# Substitutions in a nanobody against a RelE/StbE family toxin

Our target was a bacterial mRNA interferase toxin of the RelE/StbE family, from a type II toxin-antitoxin system.

The target sequence: MIKISWDQGFKRVYRKKVKNDDELKSRFWGAVEMFAKDPFQSRLRTHKLTGKLDGLWAFSVSYDCRVIFKFLSKKEILLIDIGGHDEVY

The starting nanobody, numbered sequentially like the target: EVQLVESGGGLVQPGRSLTLSCAASGFTVRYFTMGWYRQAPGKQRELVAAIDSSGTKYADSVKGRFTISRDNAKNSIYLQMNSLRPEDTALYYCARIFDLDDDDADVWGQGTQVTVSS

Structure prediction before any mutation:
């Protein structure tokens, strides 16, 4: 089971973009649970990022929305950002 | 649908004990940080206790008297409240929160009333 830690910047973006959007909120928390069970299950499309975001990773919340994160250890991640493809990359 | 349902509140005399329960549906509690909050009339809601896979946290006013616990098989969290005082009178809420150090919750229950009086 993967431990999930929350960056302060991520919490601010969550409050701005996610907290009051019931559909996105539901998808986000569902995706987090899926990730905690199995980080690489196909629906999440978890992948390493390149270029400007080299060393970071993403998983999908919905068709147009993904979470940016990094590994703190083999079993711990830090959530960094959430948004659409153009907003986070 | 994500829901949290609290139970176990009531009227008790000072010095007595109560156990609060919170049943979760729509998500699995073991993957998340969960907390008990309380709000007395005219006061701000305050964190009482929180639990995640790494540990627990308690408000100073309840340390040594209250114990938070989790039963993953029942998808529930509990608050054992011992040595109750009139100051513990409040509406008690279960919540899903980010981490042990954050006061923000994304899901709240409707609350269960605890009244401590002679």
């Amino acid at each position: 089971m993967i431990k999930i830690s929350w960056d302060q910047g991520f919490k601010r973006v969550y409050r701005k973009k996610v907290k009051n959007d019931d559909e996105l909120k539901s998808r986000f928390w569902g995706a987090v649970e899926m990730f905690a069970k199995d980080p690489f299950q196909s629906r999440l499309r978890t992948h390493k990022l390149t270029g400007k975001l080299d060393g970071l990773w993403a998983f999908s919340v919905s068709y147009d929305c993904r979470v940016i994160f990094k590994f703190l250890s083999k079993k711990e991640i830090l959530l960094i950002d959430i948004g659409g493809h153009d907003e986070v990359y | 649908e994500v829901q949290l349902v609290e139970s176990g509140g009531g009227l008790v005399q000072p010095g007595r004990s109560l156990t609060l329960s919170c049943a979760a549906s729509g998500f699995t509690v073991r993957y998340f940080t969960m907390g008990w909050y309380r709000q007395a009339p005219g006061k701000q809601r305050e964190l009482v206790a929180a639990i995640d896979s790494s540990g627990t946290k308690y408000a100073d006013s309840v340390k040594g008297r209250f114990t938070i616990s989790r039963d993953n098989a029942k998808n529930s969290i509990y608050l054992q409240m011992n040595s109750l005082r009139p100051e513990d009178t409040a509406l008690y809420y279960c919540a899903r929160i980010f981490d042990l150090d954050d006061d923000d919750a994304d899901v709240w229950g409707q609350g269960t009333q605890v009244t401590v009086s002679s």

Nothing here was measured; every structure and every outcome is a computed prediction.

## Tyr31 to Asp

The first mutant changed Tyr31 to Asp in the binder's CDR1, and its predicted hold on the target was far looser. The tyrosine had rested against the target's Met1, Glu33, Ala36 and Lys37. With aspartate, the complex could not be modelled reliably. A short acid presumably covered less of that surface and may have repelled Glu33. The starting design remained the incumbent, our best design so far.

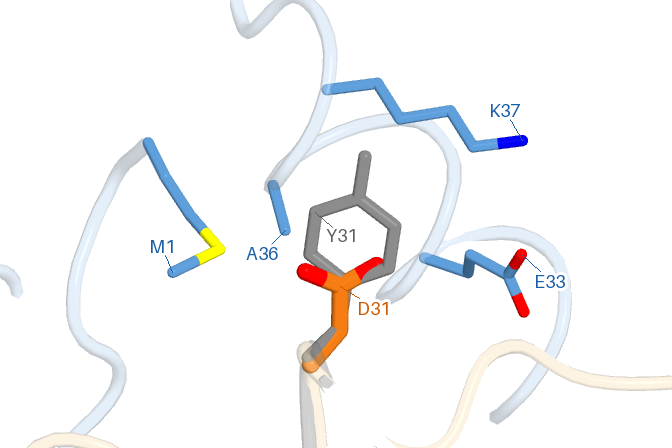
Binder Tyr31 to Asp, with the old side chain gray, the new one orange, and target Met1, Glu33, Ala36 and Lys37 blue. Throughout, dashed lines are the polar contacts of just the one model drawn; the text follows the consensus of the predictions, so the two can differ.

## Phe32 to Tyr

Next door in CDR1, predicted affinity after Phe32 to Tyr stood far below the incumbent's. Phenylalanine had nestled against Trp29, Val32 and Glu33 on a target helix. Tyrosine added hydrogen bonds to Glu33 and the Trp29 backbone but left Val32, while binder Asp104 stopped leaning on target Arg15. The new bonds apparently could not pay for a disturbed nonpolar fit.

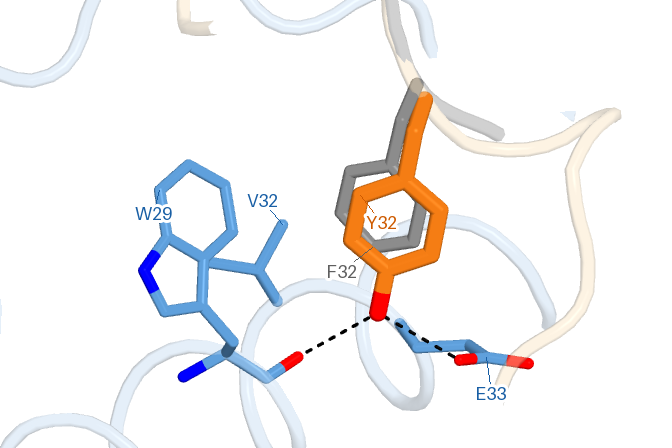
Binder Phe32 to Tyr, beside target Trp29, Val32 and Glu33.

## Asp106 to Ser

When the binder took on Asp106 to Ser in CDR3, the result was an improvement in predicted binding. Aspartate had lain against target Trp29 and hydrogen-bonded to it. Serine gave up that bond, kept the contact, and gained a backbone hydrogen bond to target Lys25. A small, neutral residue may have let the loop settle more comfortably beside the tryptophan. This mutant became the incumbent.

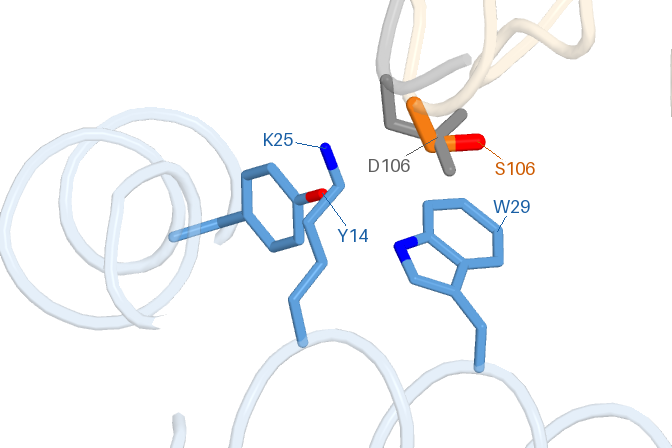
Binder Asp106 to Ser, with target Tyr14, Lys25 and Trp29.

## Phe27 to His

In the CDR1 mutant Phe27 to His, modelled binding was greatly diminished. Either residue only grazed target Glu33, so direct contacts explained little. Elsewhere, binder Phe32 lost target Val32, and binder Ser106 lost its bond to target Lys25. Perhaps Phe27 supported the shape of its loop in a way the more polar histidine could not.

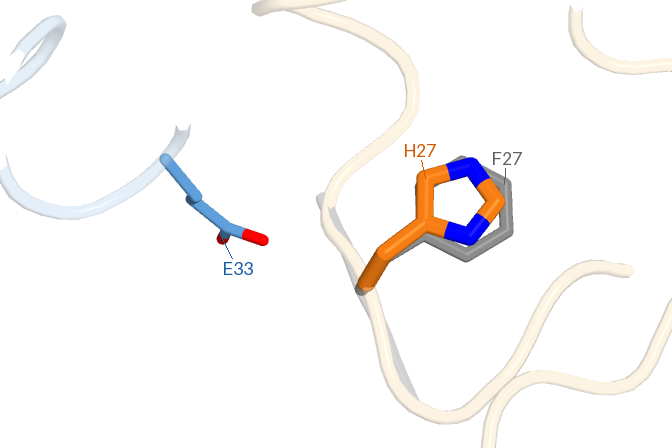
Binder Phe27 to His, near target Glu33.

## Tyr31 to Asn

Tyr31 to Asn had, as its computed consequence for complex formation, a large loss. Asparagine still reached the target's Met1 and Ala36, but no longer Glu33 or Lys37. Binder Thr28 lost its hydrogen bonds to target Glu33, and binder Ser106 its bond to target Lys25. New contacts with Glu33 from binder Phe27 and Arg96 did not compensate. Since asparagine is neutral, charge alone could not explain both results at position 31; the missing ring was the likelier common cause.

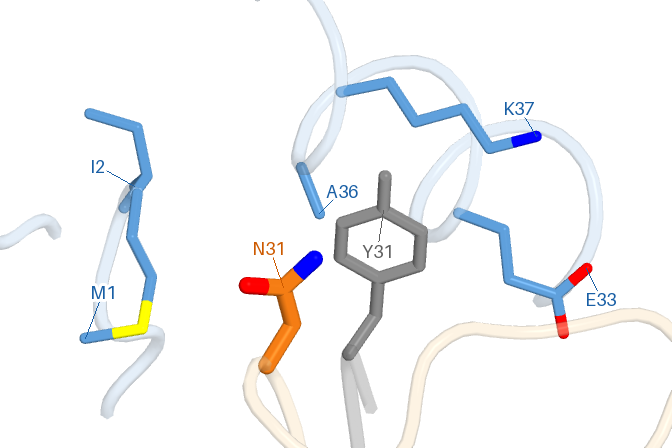
Binder Tyr31 to Asn, with target Met1, Ile2, Glu33, Ala36 and Lys37.

## Asp102 to Glu

The next change was Asp102 to Glu in CDR3, and the predicted hold was neither appreciably tighter nor looser. Like aspartate, glutamate lay along target Lys11 and formed salt bridges with it and Arg15. Those long, flexible partners could probably accommodate an extra methylene group. The incumbent kept Asp102.

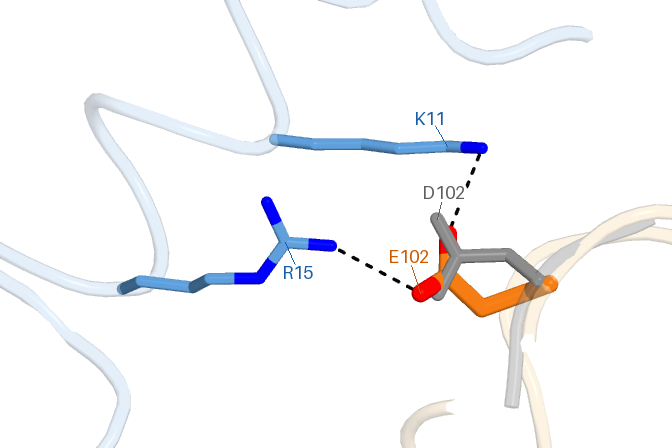
Binder Asp102 to Glu, alongside target Lys11 and Arg15.

## Arg96 to Tyr

Computed affinity after Arg96 to Tyr, in CDR3, fell far below that of the incumbent. Arginine had lain against target Trp29, a pairing that can benefit from attraction between a positive charge and an aromatic ring. Tyrosine may have lacked the necessary charge or shape, but the mutant gave no trustworthy structure in which to check.

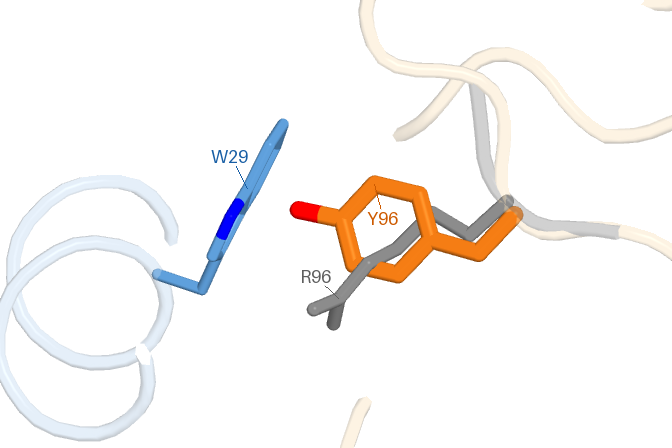
Binder Arg96 to Tyr, overlaid on the earlier design's pose beside target Trp29.

## Asp99 to Ile

Giving CDR3 the substitution Asp99 to Ile resulted in a large loss of predicted binding. In the incumbent, aspartate touched target Trp6 and formed a salt bridge with target Lys11. The mutant's placement was too uncertain to read contacts from, but isoleucine cannot form a salt bridge, which plausibly contributed.

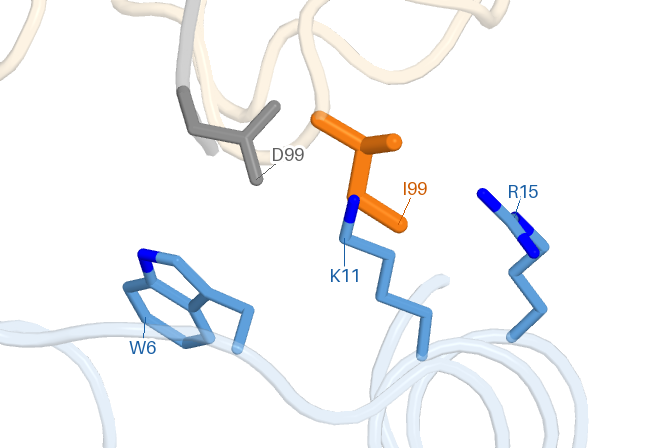
Binder Asp99 to Ile, superimposed on the earlier pose with target Trp6, Lys11 and Arg15.

## Ser106 to Gly

With the mutant Ser106 to Gly, expected binding was sharply diminished. Serine's contact with target Trp29 and its backbone bond to target Lys25 gave way to a faint brush with Lys25. Glycine has the backbone atoms for that bond, so I would infer that the side chain helped hold them in position. Ser106 stayed.

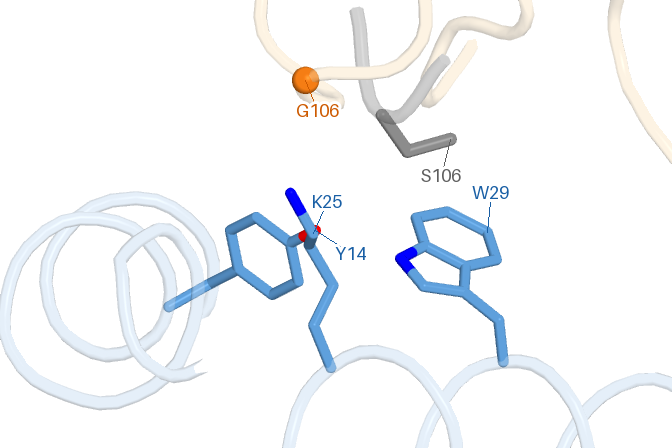
Binder Ser106 to Gly, among target Tyr14, Lys25 and Trp29.

## Phe98 to Ile

For Phe98 to Ile, in CDR3, the predicted consequence was a large loss in complex formation. Phenylalanine had sat among the target's Trp6, Lys11, Tyr14 and Trp29, its backbone hydrogen-bonded to Trp6. Isoleucine touched only the tryptophans and lost the bond. Binder Asp99 gained contact with target Lys11, but binder Asp102, Asp104 and Ser106 all gave up interactions. The shorter, branched side chain seemed unable to fill the site.

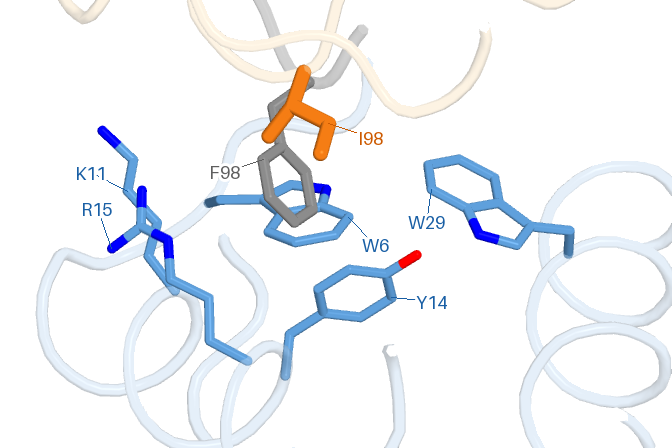
Binder Phe98 to Ile, with target Trp6, Lys11, Tyr14, Arg15 and Trp29.

## Phe98 to Leu

Changing Phe98 to Leu left the modelled hold far looser than the incumbent's. Leucine also kept the target's tryptophans while losing Lys11, Tyr14 and the backbone bond to Trp6. Again binder Asp99 settled against target Lys11, and binder Ser106 lost its bond to target Lys25. Moving the branch point outward had not rescued the fit, suggesting that hydrophobicity alone was insufficient.

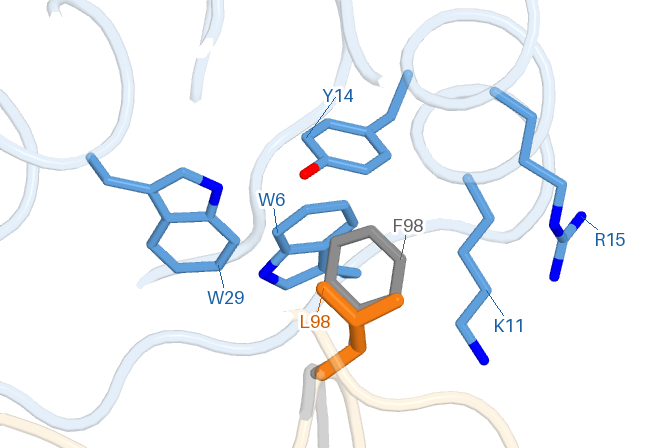
Binder Phe98 to Leu, amid target Trp6, Lys11, Tyr14, Arg15 and Trp29.

## Asp102 to Asn

After Asp102 to Asn, predicted affinity stood far beneath the incumbent's. Notice that this substitution kept the size and removed the charge. The salt bridges to target Lys11 and Arg15 vanished, leaving a glancing contact with Arg15. Binder Asp99 and Phe98 picked up interactions with that arginine, but Phe98 lost its bond to target Trp6, and binder Phe32 lost target Val32. Taken with the glutamate mutant, this pointed to charge as the important property.

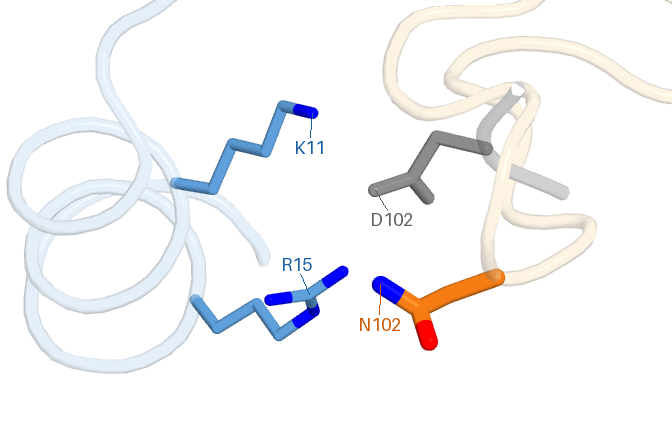
Binder Asp102 to Asn, near target Lys11 and Arg15.

## Phe98 to Met

When the binder took on Phe98 to Met, there was essentially no change in computed binding. Methionine reached the target's Trp6, Lys11, Tyr14 and Trp29 and preserved the backbone bond to Trp6. Nearby, binder Asp104 gained close contact with target Lys19, while binder Asp102 eased off Lys11. A long, unbranched chain could apparently span the site as the ring did. The incumbent retained Phe98.

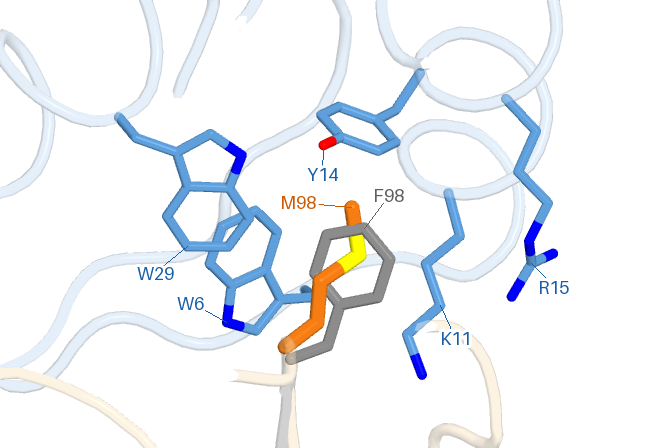
Binder Phe98 to Met, shown with target Trp6, Lys11, Tyr14, Arg15 and Trp29.

## Asp104 to Glu

In the CDR3 mutant Asp104 to Glu, predicted binding was roughly preserved. The incumbent's aspartate formed salt bridges with target Arg15 and Lys19 and rested on the arginine. Glutamate kept those bridges and rested on the lysine instead. It looked like an even trade, and it was not carried forward.

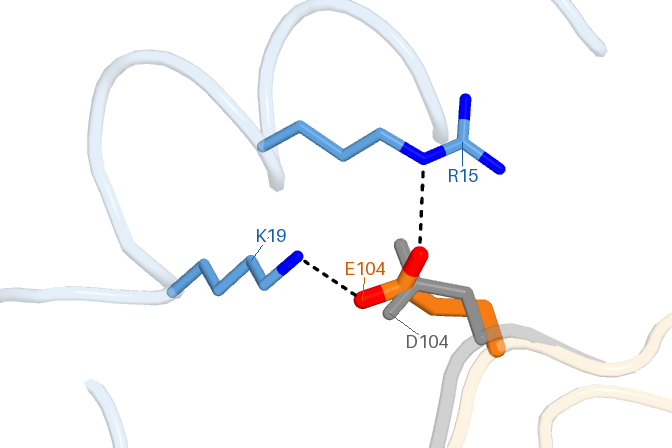
Binder Asp104 to Glu, beside target Arg15 and Lys19.

## Asp104 to Tyr

Asp104 to Tyr brought a predicted gain in complex formation. This position's salt bridges to target Arg15 and Lys19 disappeared; in their place, tyrosine lay against target Tyr14 and Lys19 and hydrogen-bonded to Tyr14. Exposed salt bridges often contribute little because water competes for the charges, so a ring with a polar tip may have been worth more. This mutant became the incumbent, carrying Ser106 with it.

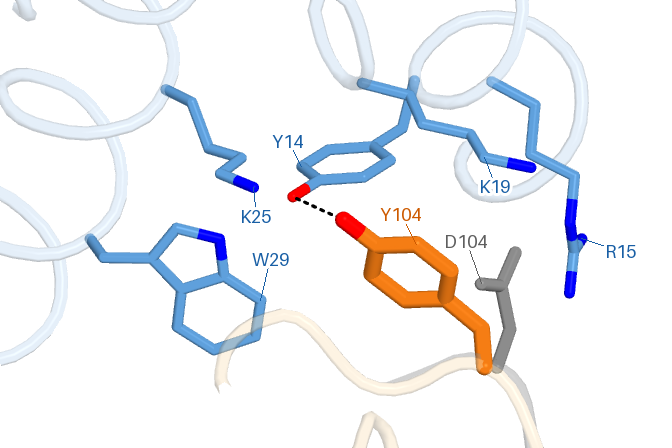
Binder Asp104 to Tyr, with target Tyr14, Arg15, Lys19, Lys25 and Trp29.

## Tyr104 to Leu

Then came Tyr104 to Leu, with a computed hold far looser than the new incumbent's. Leucine still touched target Tyr14 and Lys19 but offered no hydrogen bond. Binder Asp99 replaced Asp102 in leaning on target Lys11, and binder Ser106 lost its bond to target Lys25. Tyrosine's advantage probably lay in its hydroxyl, its flat ring or both; this mutant could not separate them.

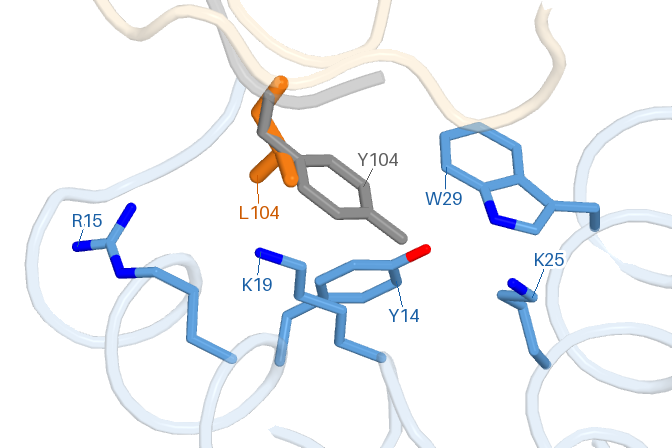
Binder Tyr104 to Leu, among target Tyr14, Arg15, Lys19, Lys25 and Trp29.

## Asp102 to Tyr

Expected affinity after Asp102 to Tyr lay far below that of the incumbent. Aspartate had paired with target Lys11 and Arg15, whereas the mutant yielded no dependable arrangement of the complex. The exchange that helped at binder position 104 thus failed here, most likely because this position needed its negative charge.

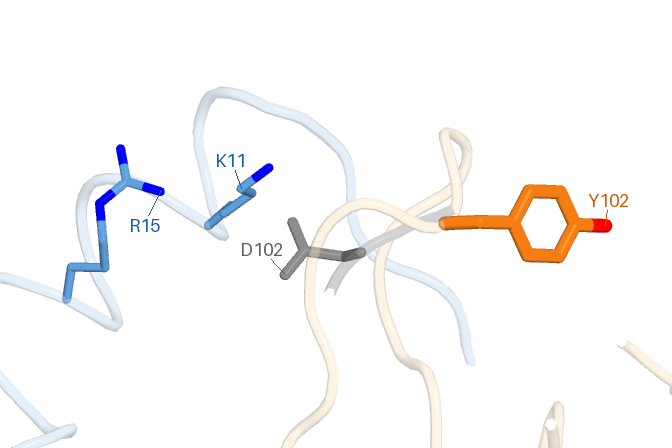
Binder Asp102 to Tyr, laid onto the earlier pose with target Lys11 and Arg15.

## Arg30 to Lys

Introducing Arg30 to Lys into CDR1 resulted in little or no change in predicted binding. Both side chains merely skimmed target Met1, so this swap of positive residues probably had little to disturb. The incumbent kept Arg30.

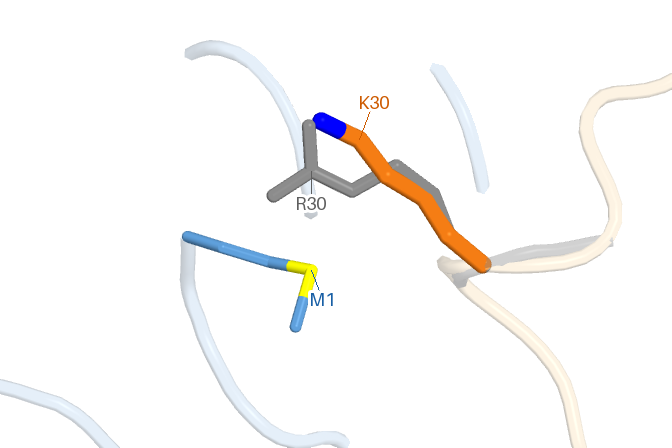
Binder Arg30 to Lys, near target Met1.

## Ser106 to Trp

In the mutant Ser106 to Trp, modelled binding was severely diminished. Serine had fitted against target Trp29 with its backbone bonded to target Lys25. With tryptophan, the binder could not be placed with any certainty, so crowding by the large ring was only a plausible explanation. The incumbent stood.

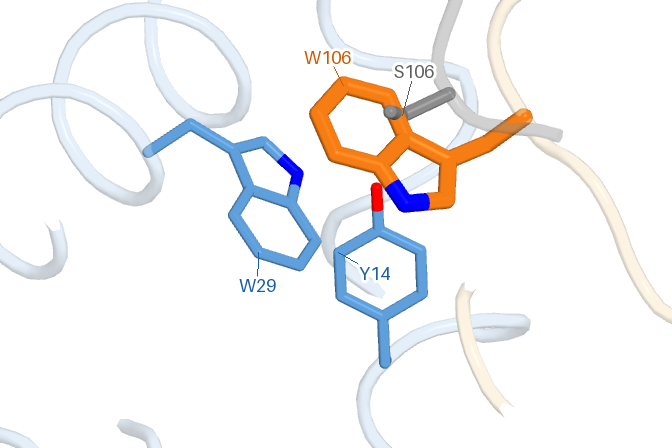
Binder Ser106 to Trp, overlaid on the earlier pose beside target Tyr14 and Trp29.

## The final design and what this target wants

The best design overall carried Asp106 to Ser and Asp104 to Tyr. It was predicted to bind far better than the starting nanobody, and its interface was modelled with confidence.

Its sequence: EVQLVESGGGLVQPGRSLTLSCAASGFTVRYFTMGWYRQAPGKQRELVAAIDSSGTKYADSVKGRFTISRDNAKNSIYLQMNSLRPEDTALYYCARIFDLDDDYASVWGQGTQVTVSS

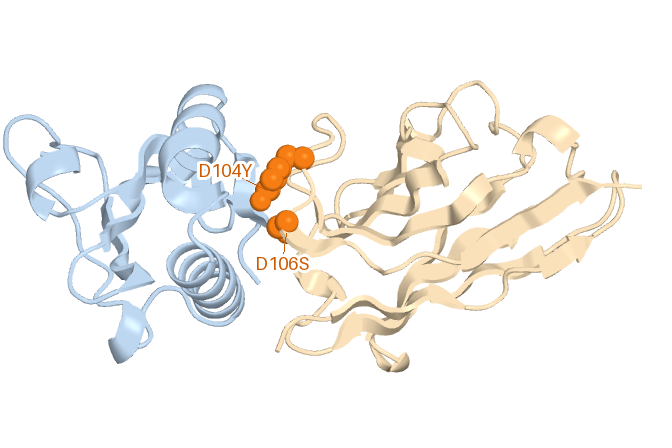
The whole final complex, with the target pale blue, the binder pale orange, and binder Tyr104 and Ser106 as orange spheres.

So what did the predictions favor? In CDR1, they favored aromatic side chains: Tyr31 across the target's Met1, Glu33, Ala36 and Lys37, Phe32 against its Trp29, Val32 and Glu33, and Phe27, perhaps as loop support. Binder Thr28 also hydrogen-bonded to target Glu33, though it was never varied.

In CDR3, they favored Arg96 against target Trp29 and, at position 98, a nonpolar side chain with reach, either phenylalanine or methionine. They favored acids facing the target's Lys11 and Arg15: aspartate at binder position 99, and aspartate or glutamate at 102. Position 104 did best with tyrosine, bonded to target Tyr14, and position 106 with small, neutral serine.

The predictions argued against short polar residues at binder position 31, an added hydroxyl at 32, histidine at 27, tyrosine at 96, branched aliphatic chains at 98, leucine at 104, glycine or tryptophan at 106, and removing the charge at 99 or 102. Above all, they favored judging each position by its surroundings, since one acid in CDR3 was better replaced while its neighbors were best kept.